How can a binder cover a patch of leucine, valine and tyrosine side chains while also satisfying the lysines and exposed backbone groups around it? That is the problem posed by this site on an NADPH-dependent FMN reductase-like domain-containing protein from Lactobacillaceae. The binder is a nanobody of 119 residues. All structures and binding outcomes here are computed, not measured.

Target sequence: MKYLFINASANPGGTTANLAGQLLKGKDYETFNLADYHIYPLGQENTSNDQFNELCGQVRKADVLIIGTPVYWSSMSAYMKIMIDRMTNVMGENNPFSGKNLYLIIDGSAPQDTIPHVKHVWEHVSRRFNMNFKKTVTNV

Starting nanobody: QVQLVETGGGLVQPGGSLRLSCAASGFTLSLFDFGWARQVPGKGLEWVSRISTEGNTYYQDSVKGRFTISRDNAKSTVYLQMNSLKPEDTAVYYCAKLEDDDFDPEILWGQGTQVTVSS

Modelled complex:
Amino acid sequence: MKYLFINASANPGGTTANLAGQLLKGKDYETFNLADYHIYPLGQENTSNDQFNELCGQVRKADVLIIGTPVYWSSMSAYMKIMIDRMTNVMGENNPFSGKNLYLIIDGSAPQDTIPHVKHVWEHVSRRFNMNFKKTVTNV
Amino acid sequence: QVQLVETGGGLVQPGGSLRLSCAASGFTLSLFDFGWARQVPGKGLEWVSRISTEGNTYYQDSVKGRFTISRDNAKSTVYLQMNSLKPEDTAVYYCAKLEDDDFDPEILWGQGTQVTVSS
């Protein structure tokens, strides 16, 4: 099994990463910190330095995706939302997310409805991209 | 050191109540599913209840309506509230951190706590 942690925190060394490390204890895994890459919003990706394809390359190699976001303003981070929007670019026959097992980490103190909302978004995304949405974990 | 420690067992009369506690240490409780199992003297181990990371609960038919599993992630503790106890509930009760196919293939067991329901 090959594990990829996709970190949507503004702080790559923060609590979101710590939760992922605890979940993945004893496993070798790769980390992709979205905040360390230039992934532009959908409609602005036509620059030579856009790095969404680097994320897709790592996703292709993985069997299990652990995708983590802190709660920012009662929602997922902008890093996570930009990534979801850019997944539009890989819908169809070259979809690197197809067949992956997906785990969602939602990190932080939040209004009670934030966790179900972010989970609902990823349930929908998983159906559209043929992912196996396994579970959501939190630190509350 | 990763461990589970059960407390709250004891001797109680039929119709009484007990609350079992399972204290987890060495890991973040909120990341995992938990269960309670029991070993009746002279018989095998049987599952009693389970609680998921998302708060969904499941119960063996013989305890449904009488037992309630809960978790307090902030206190790293899982509970089993046992009401309307019967002599048939006499067993050693074990807390378990449940397996996950992708992360943890083996169950972690506590040491167990004795519950005795007798007149």
């Amino acid at each position: 099994m090959k594990y990829l942690f996709i970190n949507a925190s503004a702080n790559p060394g923060g609590t979101t990463a710590n939760l992922a490390g605890q979940l993945l204890k004893g496993k070798d895994y790769e980390t992709f910190n979205l905040a360390d890459y230039h992934i532009y919003p959908l409609g602005q990706e036509n620059t030579s330095n856009d790095q969404f394809n680097e994320l897709c390359g790592q996703v292709r190699k993985a069997d299990v995706l652990i995708i983590g976001t802190p709660v920012y303003w009662s929602s997922m981070s902008a890093y996570m939302k930009i990534m979801i929007d850019r997944m539009t670019n890989v819908m169809g026959e070259n979809n690197p997310f197809s067949g992956k097992n997906l785990y969602l980490i939602i990190d932080g103190s939040a209004p009670q409805d934030t966790i179900p909302h972010v989970k609902h978004v990823w349930e929908h995304v998983s159906r559209r991209f043929n992912m196996n949405f396994k579970k959501t974990v939190t630190n509350v | 050191q990763v461990q589970l420690v059960e407390t709250g067992g004891g001797l109680v009369q039929p119709g009484g109540s007990l609350r079992l506690s399972c204290a987890a240490s060495g890991f973040t409780l909120s990341l995992f599913d938990f269960g309670w199992a029991r070993q009746v003297p002279g018989k095998g181990l049987e599952w009693v209840s389970r609680i998921s990371t998302e708060g969904n609960t499941y119960y063996q038919d013989s305890v449904k309506g009488r037992f309630t599993i809960s978790r307090d992630n902030a206190k790293s503790t899982v509970y089993l509230q046992m009401n309307s106890l019967k002599p048939e509930d006499t067993a050693v009760y074990y807390c378990a951190k449940l397996e996950d196919d992708d992360f943890d293939p083996e169950i972690l067991w506590g040491q167990g706590t004795q519950v005795t329901v007798s007149s």

Every replacement is made in the binder, and each design is compared with the current lead, initially the starting nanobody.

In CDR2, T53 hydrogen-bonds to the backbone of target T136 and rests against V137. What word describes the predicted effect of T53->D on binding?

Decline, and a steep one. The model finds no reliable pose, so contacts cannot explain it, though a carboxylate may be costly to bury beside a valine.

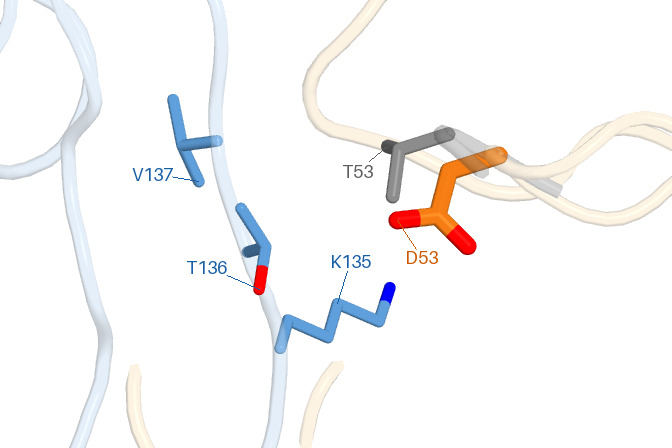
T53->D beside target K135, T136 and V137, with the old side chain gray, the new one orange and target residues blue. Here and below, any dashes link polar atoms that lie close in one sampled model; the text follows the consensus of the predictions, so the two can differ.

In CDR3, F103 lies against target Y3, L23, L24, I66 and Y103, its backbone bonded to K27. Should we expect F103->L to change binding?

Yes, for the better by prediction, and this design becomes the current lead. Leucine keeps the backbone bond and packs against only target L23 and Y103. The smaller side chain may fit with less strain.

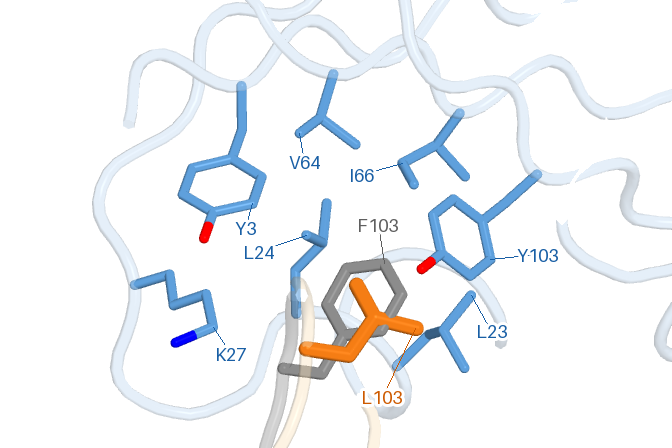
F103->L among target Y3, L23, L24, K27, I66 and Y103.

CDR2's E54 forms a salt bridge with target K119 and bonds to the T136 backbone. Is E54->R tolerated without loss of affinity?

No, predicted affinity falls sharply. Arginine loses both links and lies against target I115. Its positive charge is probably repelled by the lysine.

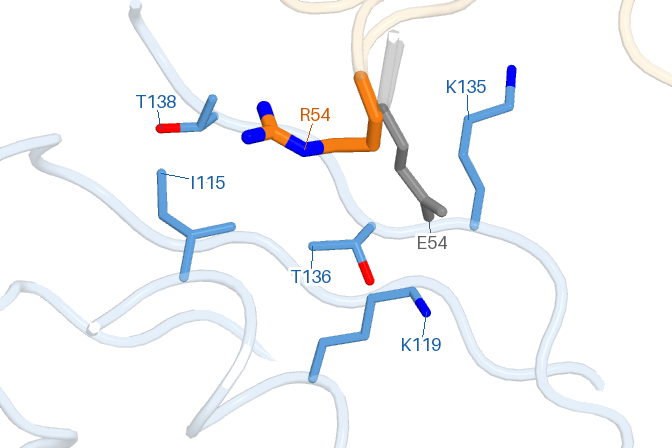
E54->R near target I115, K119 and T136.

CDR3's D102 touches target V64, hydrogen-bonds to N101 and Y103, and holds Y3 through its backbone. Is D102->W affinity-enhancing, affinity-reducing or neutral?

Affinity-reducing, in the model. Tryptophan keeps the backbone bond and reaches target M1 and K134, but the added surface apparently fails to repay the lost side-chain hydrogen bonds.

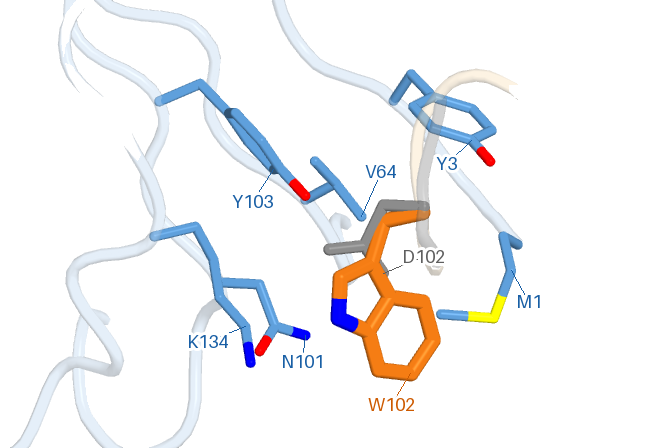
D102->W with target M1, N101, Y103 and K134.

In CDR1, F27 only grazes target Q22. What effect does F27->S have on predicted binding?

None to speak of, and the current lead stays. Serine makes no lasting contact with the target, suggesting that this position contributes little to the interface.

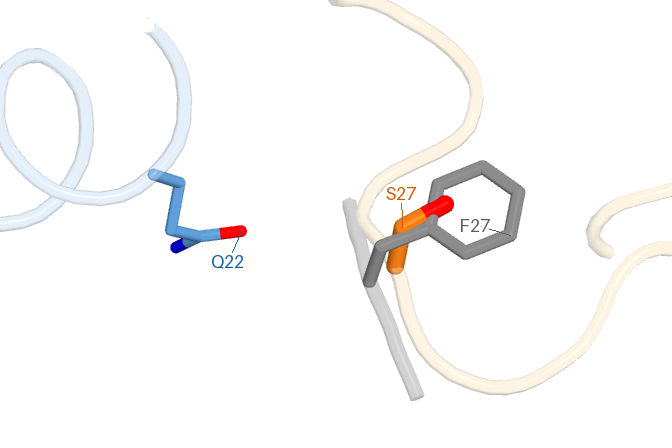
F27->S beside target Q22.

Should D102->T, which replaces the aspartate bonded to target N101 and Y103, leave binding intact or change it?

It is predicted to change it for the worse. Threonine retains the backbone bond to target Y3 and touches V64 and Y103, but loses both side-chain bonds. A new salt bridge from binder D101 to target K134 seems not to compensate.

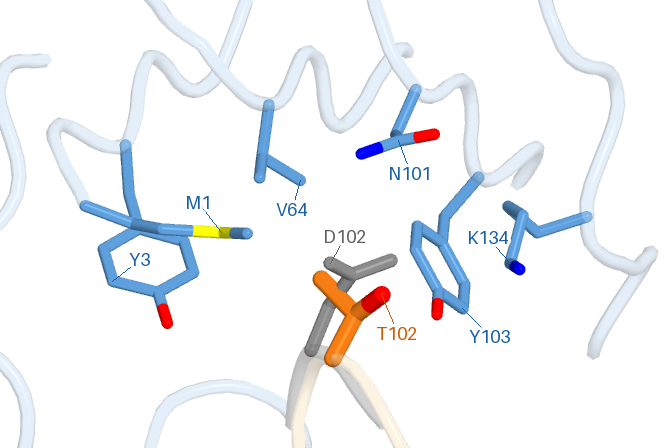
D102->T with target Y3, V64, N101 and Y103.

Does affinity survive D102->S, which puts a small hydroxyl group where aspartate meets target N101 and Y103?

No, some predicted affinity is lost. Serine bonds to both residues and keeps the backbone link, yet no longer touches target V64. Hydrogen bonds alone appear insufficient here.

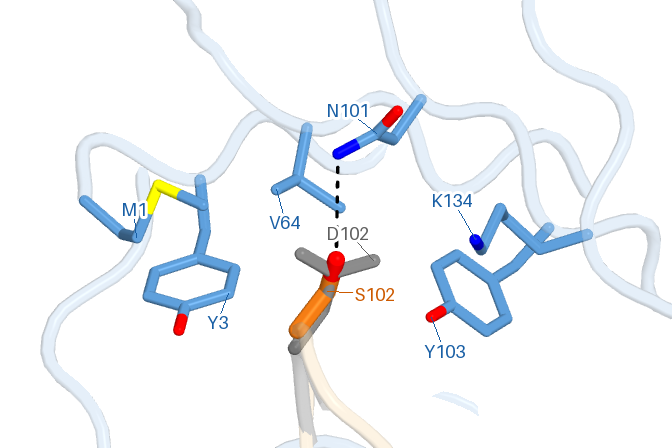
D102->S with target V64, N101 and Y103.

CDR3's D100 hydrogen-bonds to target Y103 and pairs with K135. Does D100->P enhance affinity, reduce it or do neither?

It reduces computed affinity. Proline still touches target Y103 but makes neither polar link. Binder T53 and E54 also lose their bonds to the target T136 backbone while CDR1 gains packing, which suggests that the whole nanobody shifts.

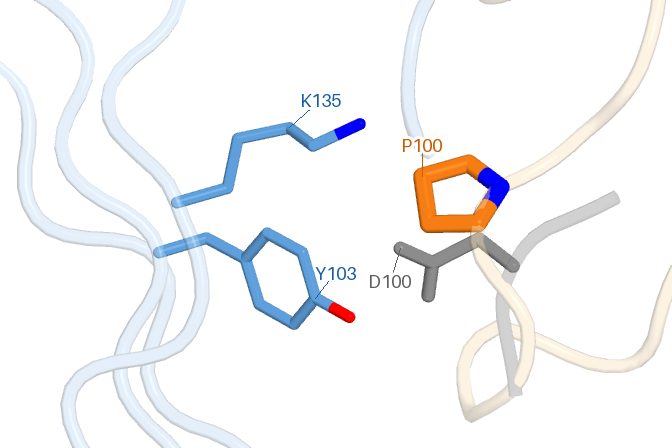
D100->P beside target Y103 and K135.

CDR1's D33 also forms a salt bridge with target K135. Which word sums up the binding consequence of D33->P?

Decline, predicted to be large. Proline scarcely reaches the lysine, and CDR2 again loses its bonds to the target T136 backbone. Both the missing charge and a constrained loop may contribute.

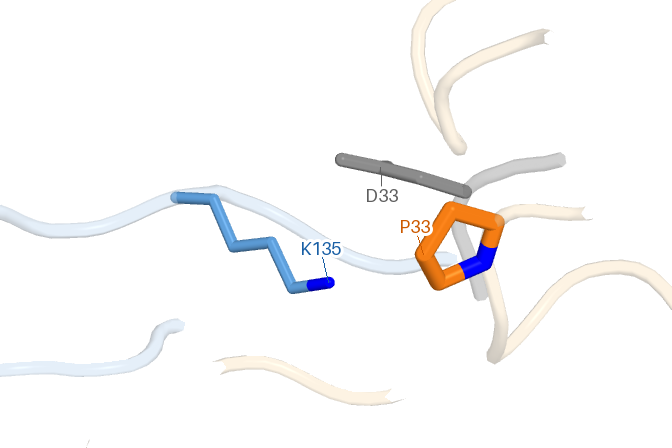
D33->P beside target K135.

CDR1's S30 hydrogen-bonds to the backbone of target T138. Would you expect S30->G to alter binding?

Predicted binding improves, and glycine joins L103 in the current lead. It merely brushes target V137 and T138, but binder T28 now packs against target L19 and N139, and binder L31 against L19. Removing the side chain plausibly lets the loop settle closer.

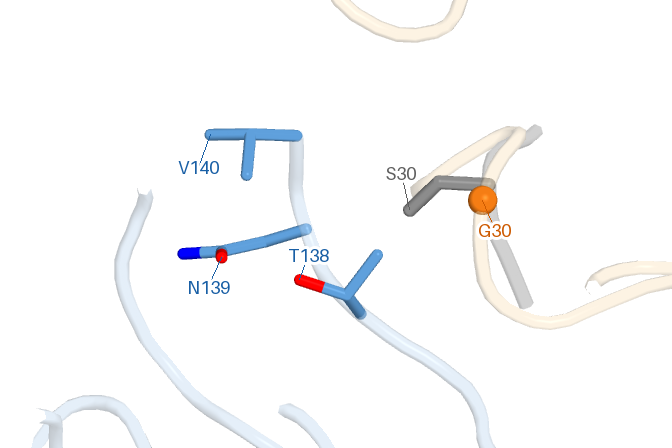
S30->G near target T138, N139 and V140.

Binder D102 now touches target M1 as well as V64, and still bonds to Y3, N101 and Y103. Is D102->Q tolerated?

Yes, with predicted affinity about unchanged, though it is not carried forward. Glutamine keeps the bonds to target Y3 and N101 and leans on Y103. New packing between binder L103 and target Y3 may offset the contacts given up.

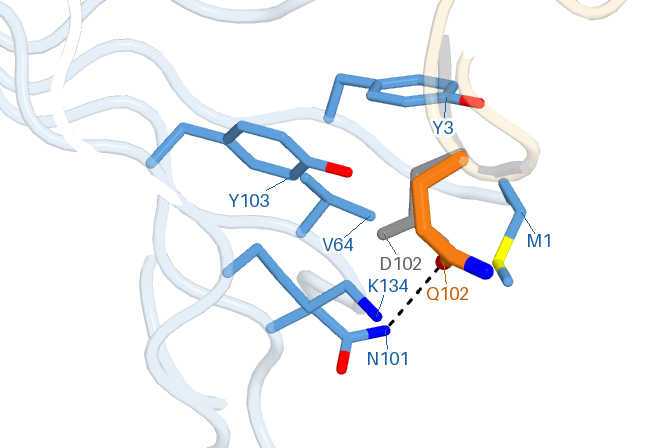
D102->Q with target Y3, N101 and Y103.

D102->L offers no side-chain hydrogen bonds where aspartate engages target N101 and Y103. Is it enhancing, reducing or neutral?

It enhances predicted affinity and enters the current lead. Leucine preserves the backbone bond to target Y3 and fits against N101, Y103 and K134. A medium nonpolar side chain may fill this space without the cost of stripping water from a charge, or the bulk of tryptophan.

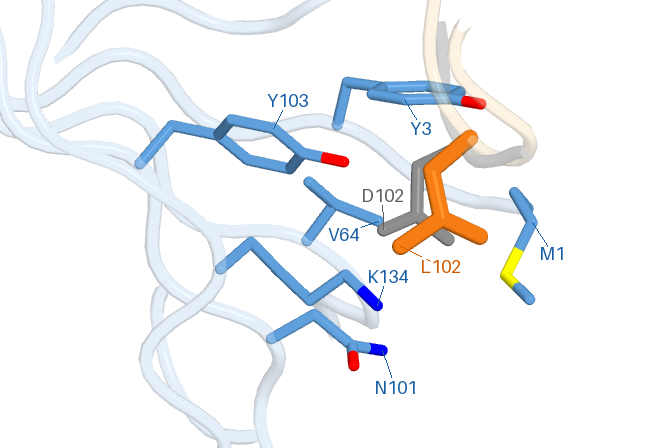
D102->L with target Y3, N101, Y103 and K134.

Binder L103 contacts target L23 and Y103, with a backbone bond to K27. What verdict describes binding after L103->F on the current lead?

Decline, by a wide predicted margin. The ring regains target Y3, L24 and I66, so lost contact is not the explanation. As in the earlier comparison, crowding may outweigh broader packing.

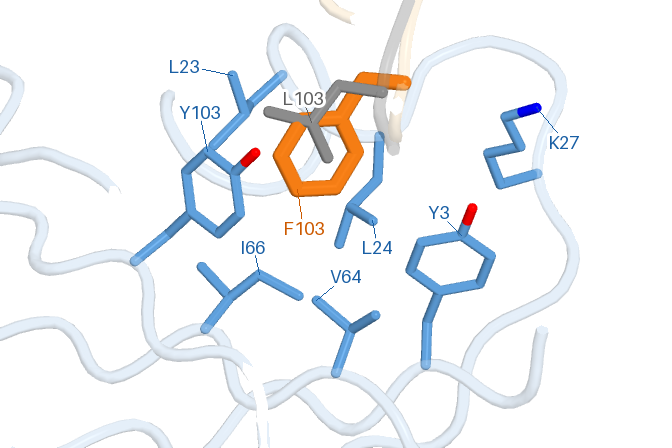
L103->F among target Y3, L23, L24, I66 and Y103.

CDR1's L31 nestles among target L19, Q22 and V137. Should L31->F leave binding as it is?

No, modelled binding becomes much worse. Phenylalanine adds target L23 and a backbone bond to K135, but binder T28 loses its packing against target L19 and N139 and its backbone bond to Q22. The ring probably pushes that part of the loop away.

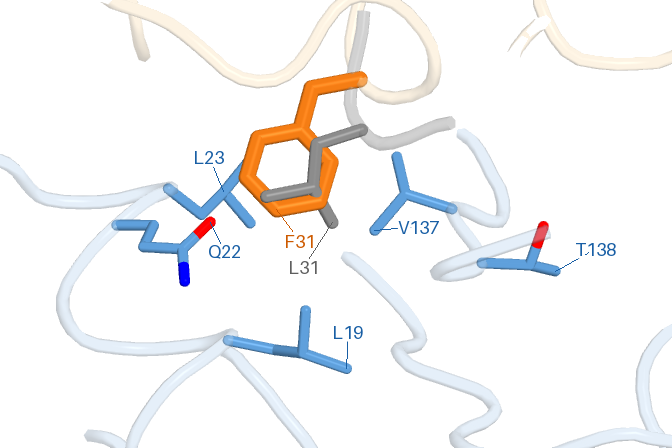
L31->F among target L19, Q22, L23 and V137.

Can the leucine resting on target L23 and Y103 undergo L103->Y without loss of affinity?

No, the predicted loss is large. The new tyrosine only skims target K25 and K27, while binder D100 releases target Y103 and binder L102 loses its bond to target Y3. A bulky ring with a polar tip seems to be excluded from the pocket, disturbing CDR3.

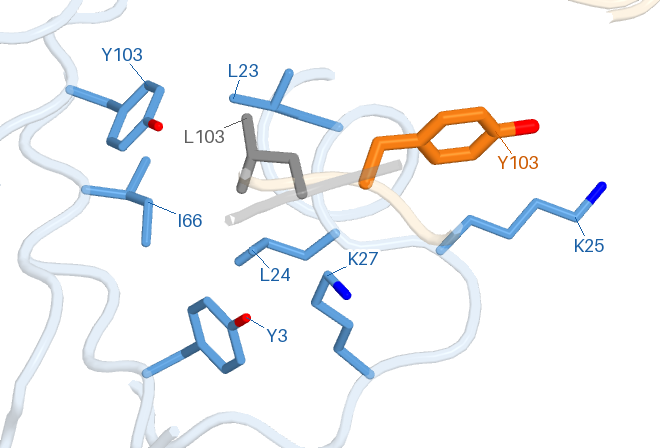
L103->Y near target L23, K25, K27 and Y103.

CDR1's T28 touches target L19 and N139 and bonds to Q22 through both backbone and side chain. How would you classify T28->Q: enhancing, reducing or neutral?

Strongly affinity-reducing, by prediction. Glutamine is left with just the backbone bond and packing at target Q22. Short, branched threonine probably places its hydroxyl and methyl groups where a longer chain cannot.

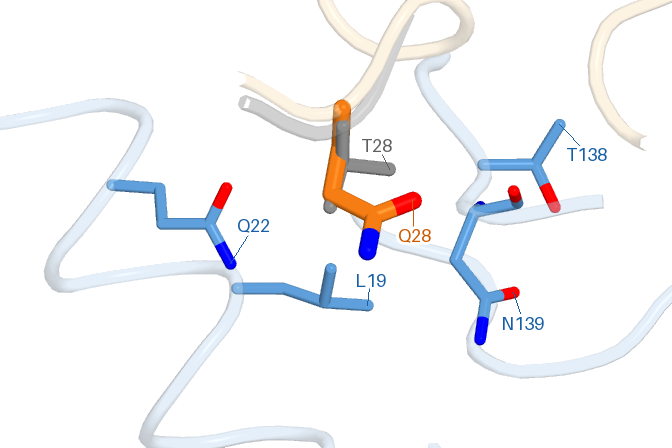
T28->Q near target L19, Q22 and N139.

Binder L102 lies against target N101, Y103 and K134. What does L102->E bring for binding?

Decline, and a severe one in the model. Glutamate hydrogen-bonds to target N101 and Y103 and forms a salt bridge with K134, so the contacts alone do not explain it. Partly burying the charge may cost more than these bonds return.

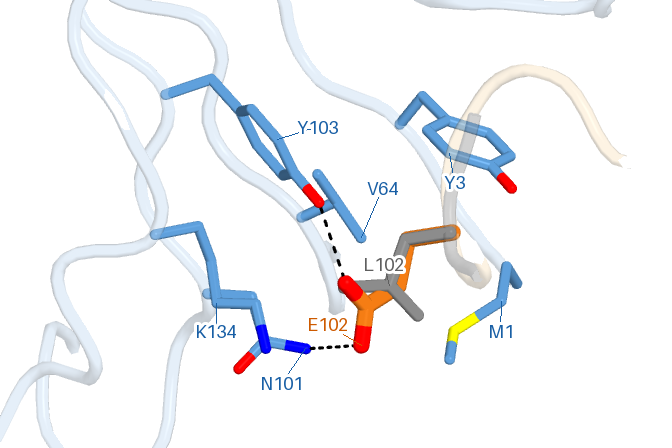
L102->E with target V64, N101, Y103 and K134.

Should we expect D33->L, at the aspartate paired with target K135, to preserve binding or change it?

Expect a change, much for the worse. Leucine touches the lysine but cannot form the salt bridge. Since proline also fares badly, the negative charge is probably what matters.

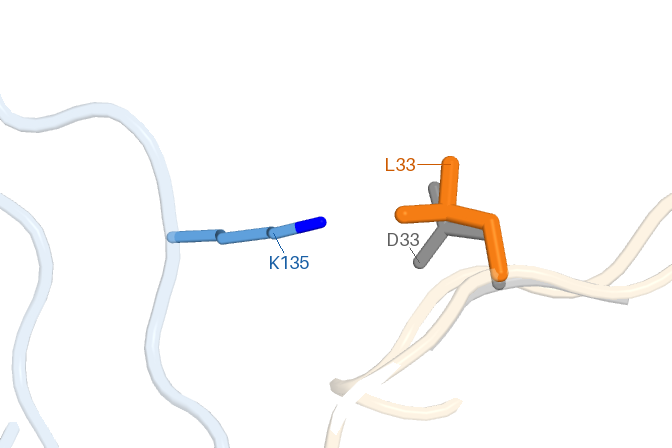
D33->L beside target K135.

The best design of the series carries S30->G/D102->L/F103->L. It is predicted to bind far better than the starting nanobody, with a confidently modelled interface.

Final nanobody: QVQLVETGGGLVQPGGSLRLSCAASGFTLGLFDFGWARQVPGKGLEWVSRISTEGNTYYQDSVKGRFTISRDNAKSTVYLQMNSLKPEDTAVYYCAKLEDDLLDPEILWGQGTQVTVSS

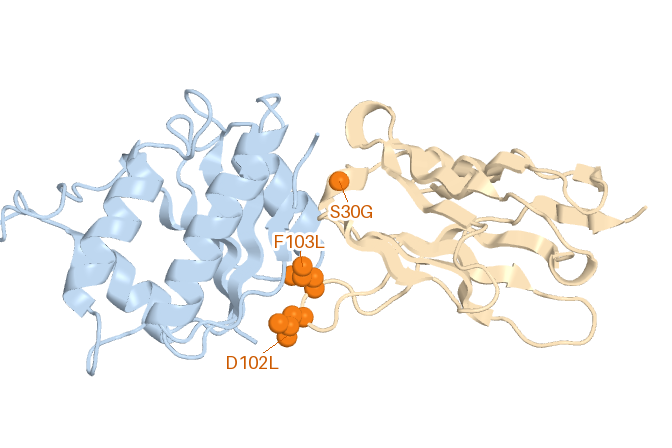
The final complex, with the target pale blue, the binder pale orange and side chains that differ from the start as orange spheres.

The predictions favor a binder that meets two of the target's lysines with acids: D33 and D100 for target K135, and E54 for target K119. Along the target's last strand and tail they favor hydrogen bonds to the backbone, from binder T53 and E54 to target T136. Framework N73 makes a similar bond to target V140, though its contribution is untested. In CDR1, the preferred set is threonine at 28, glycine at 30 and leucine at 31, bringing the loop against target L19 and Q22, while position 27 seems to matter little. In CDR3, leucine is favored at both 102 and 103, packing around target Y103 with backbone bonds to target Y3 and K27.

The predictions disfavor aromatic rings at binder positions 31, 102 and 103, proline at 33 or 100, arginine at 54 and aspartate at 53. At 102, acids and small hydroxyl side chains trail leucine even when they hydrogen-bond well. Overall they favor moderately sized nonpolar side chains that leave neighboring contacts in place, with the salt bridges to target K119 and K135 preserved.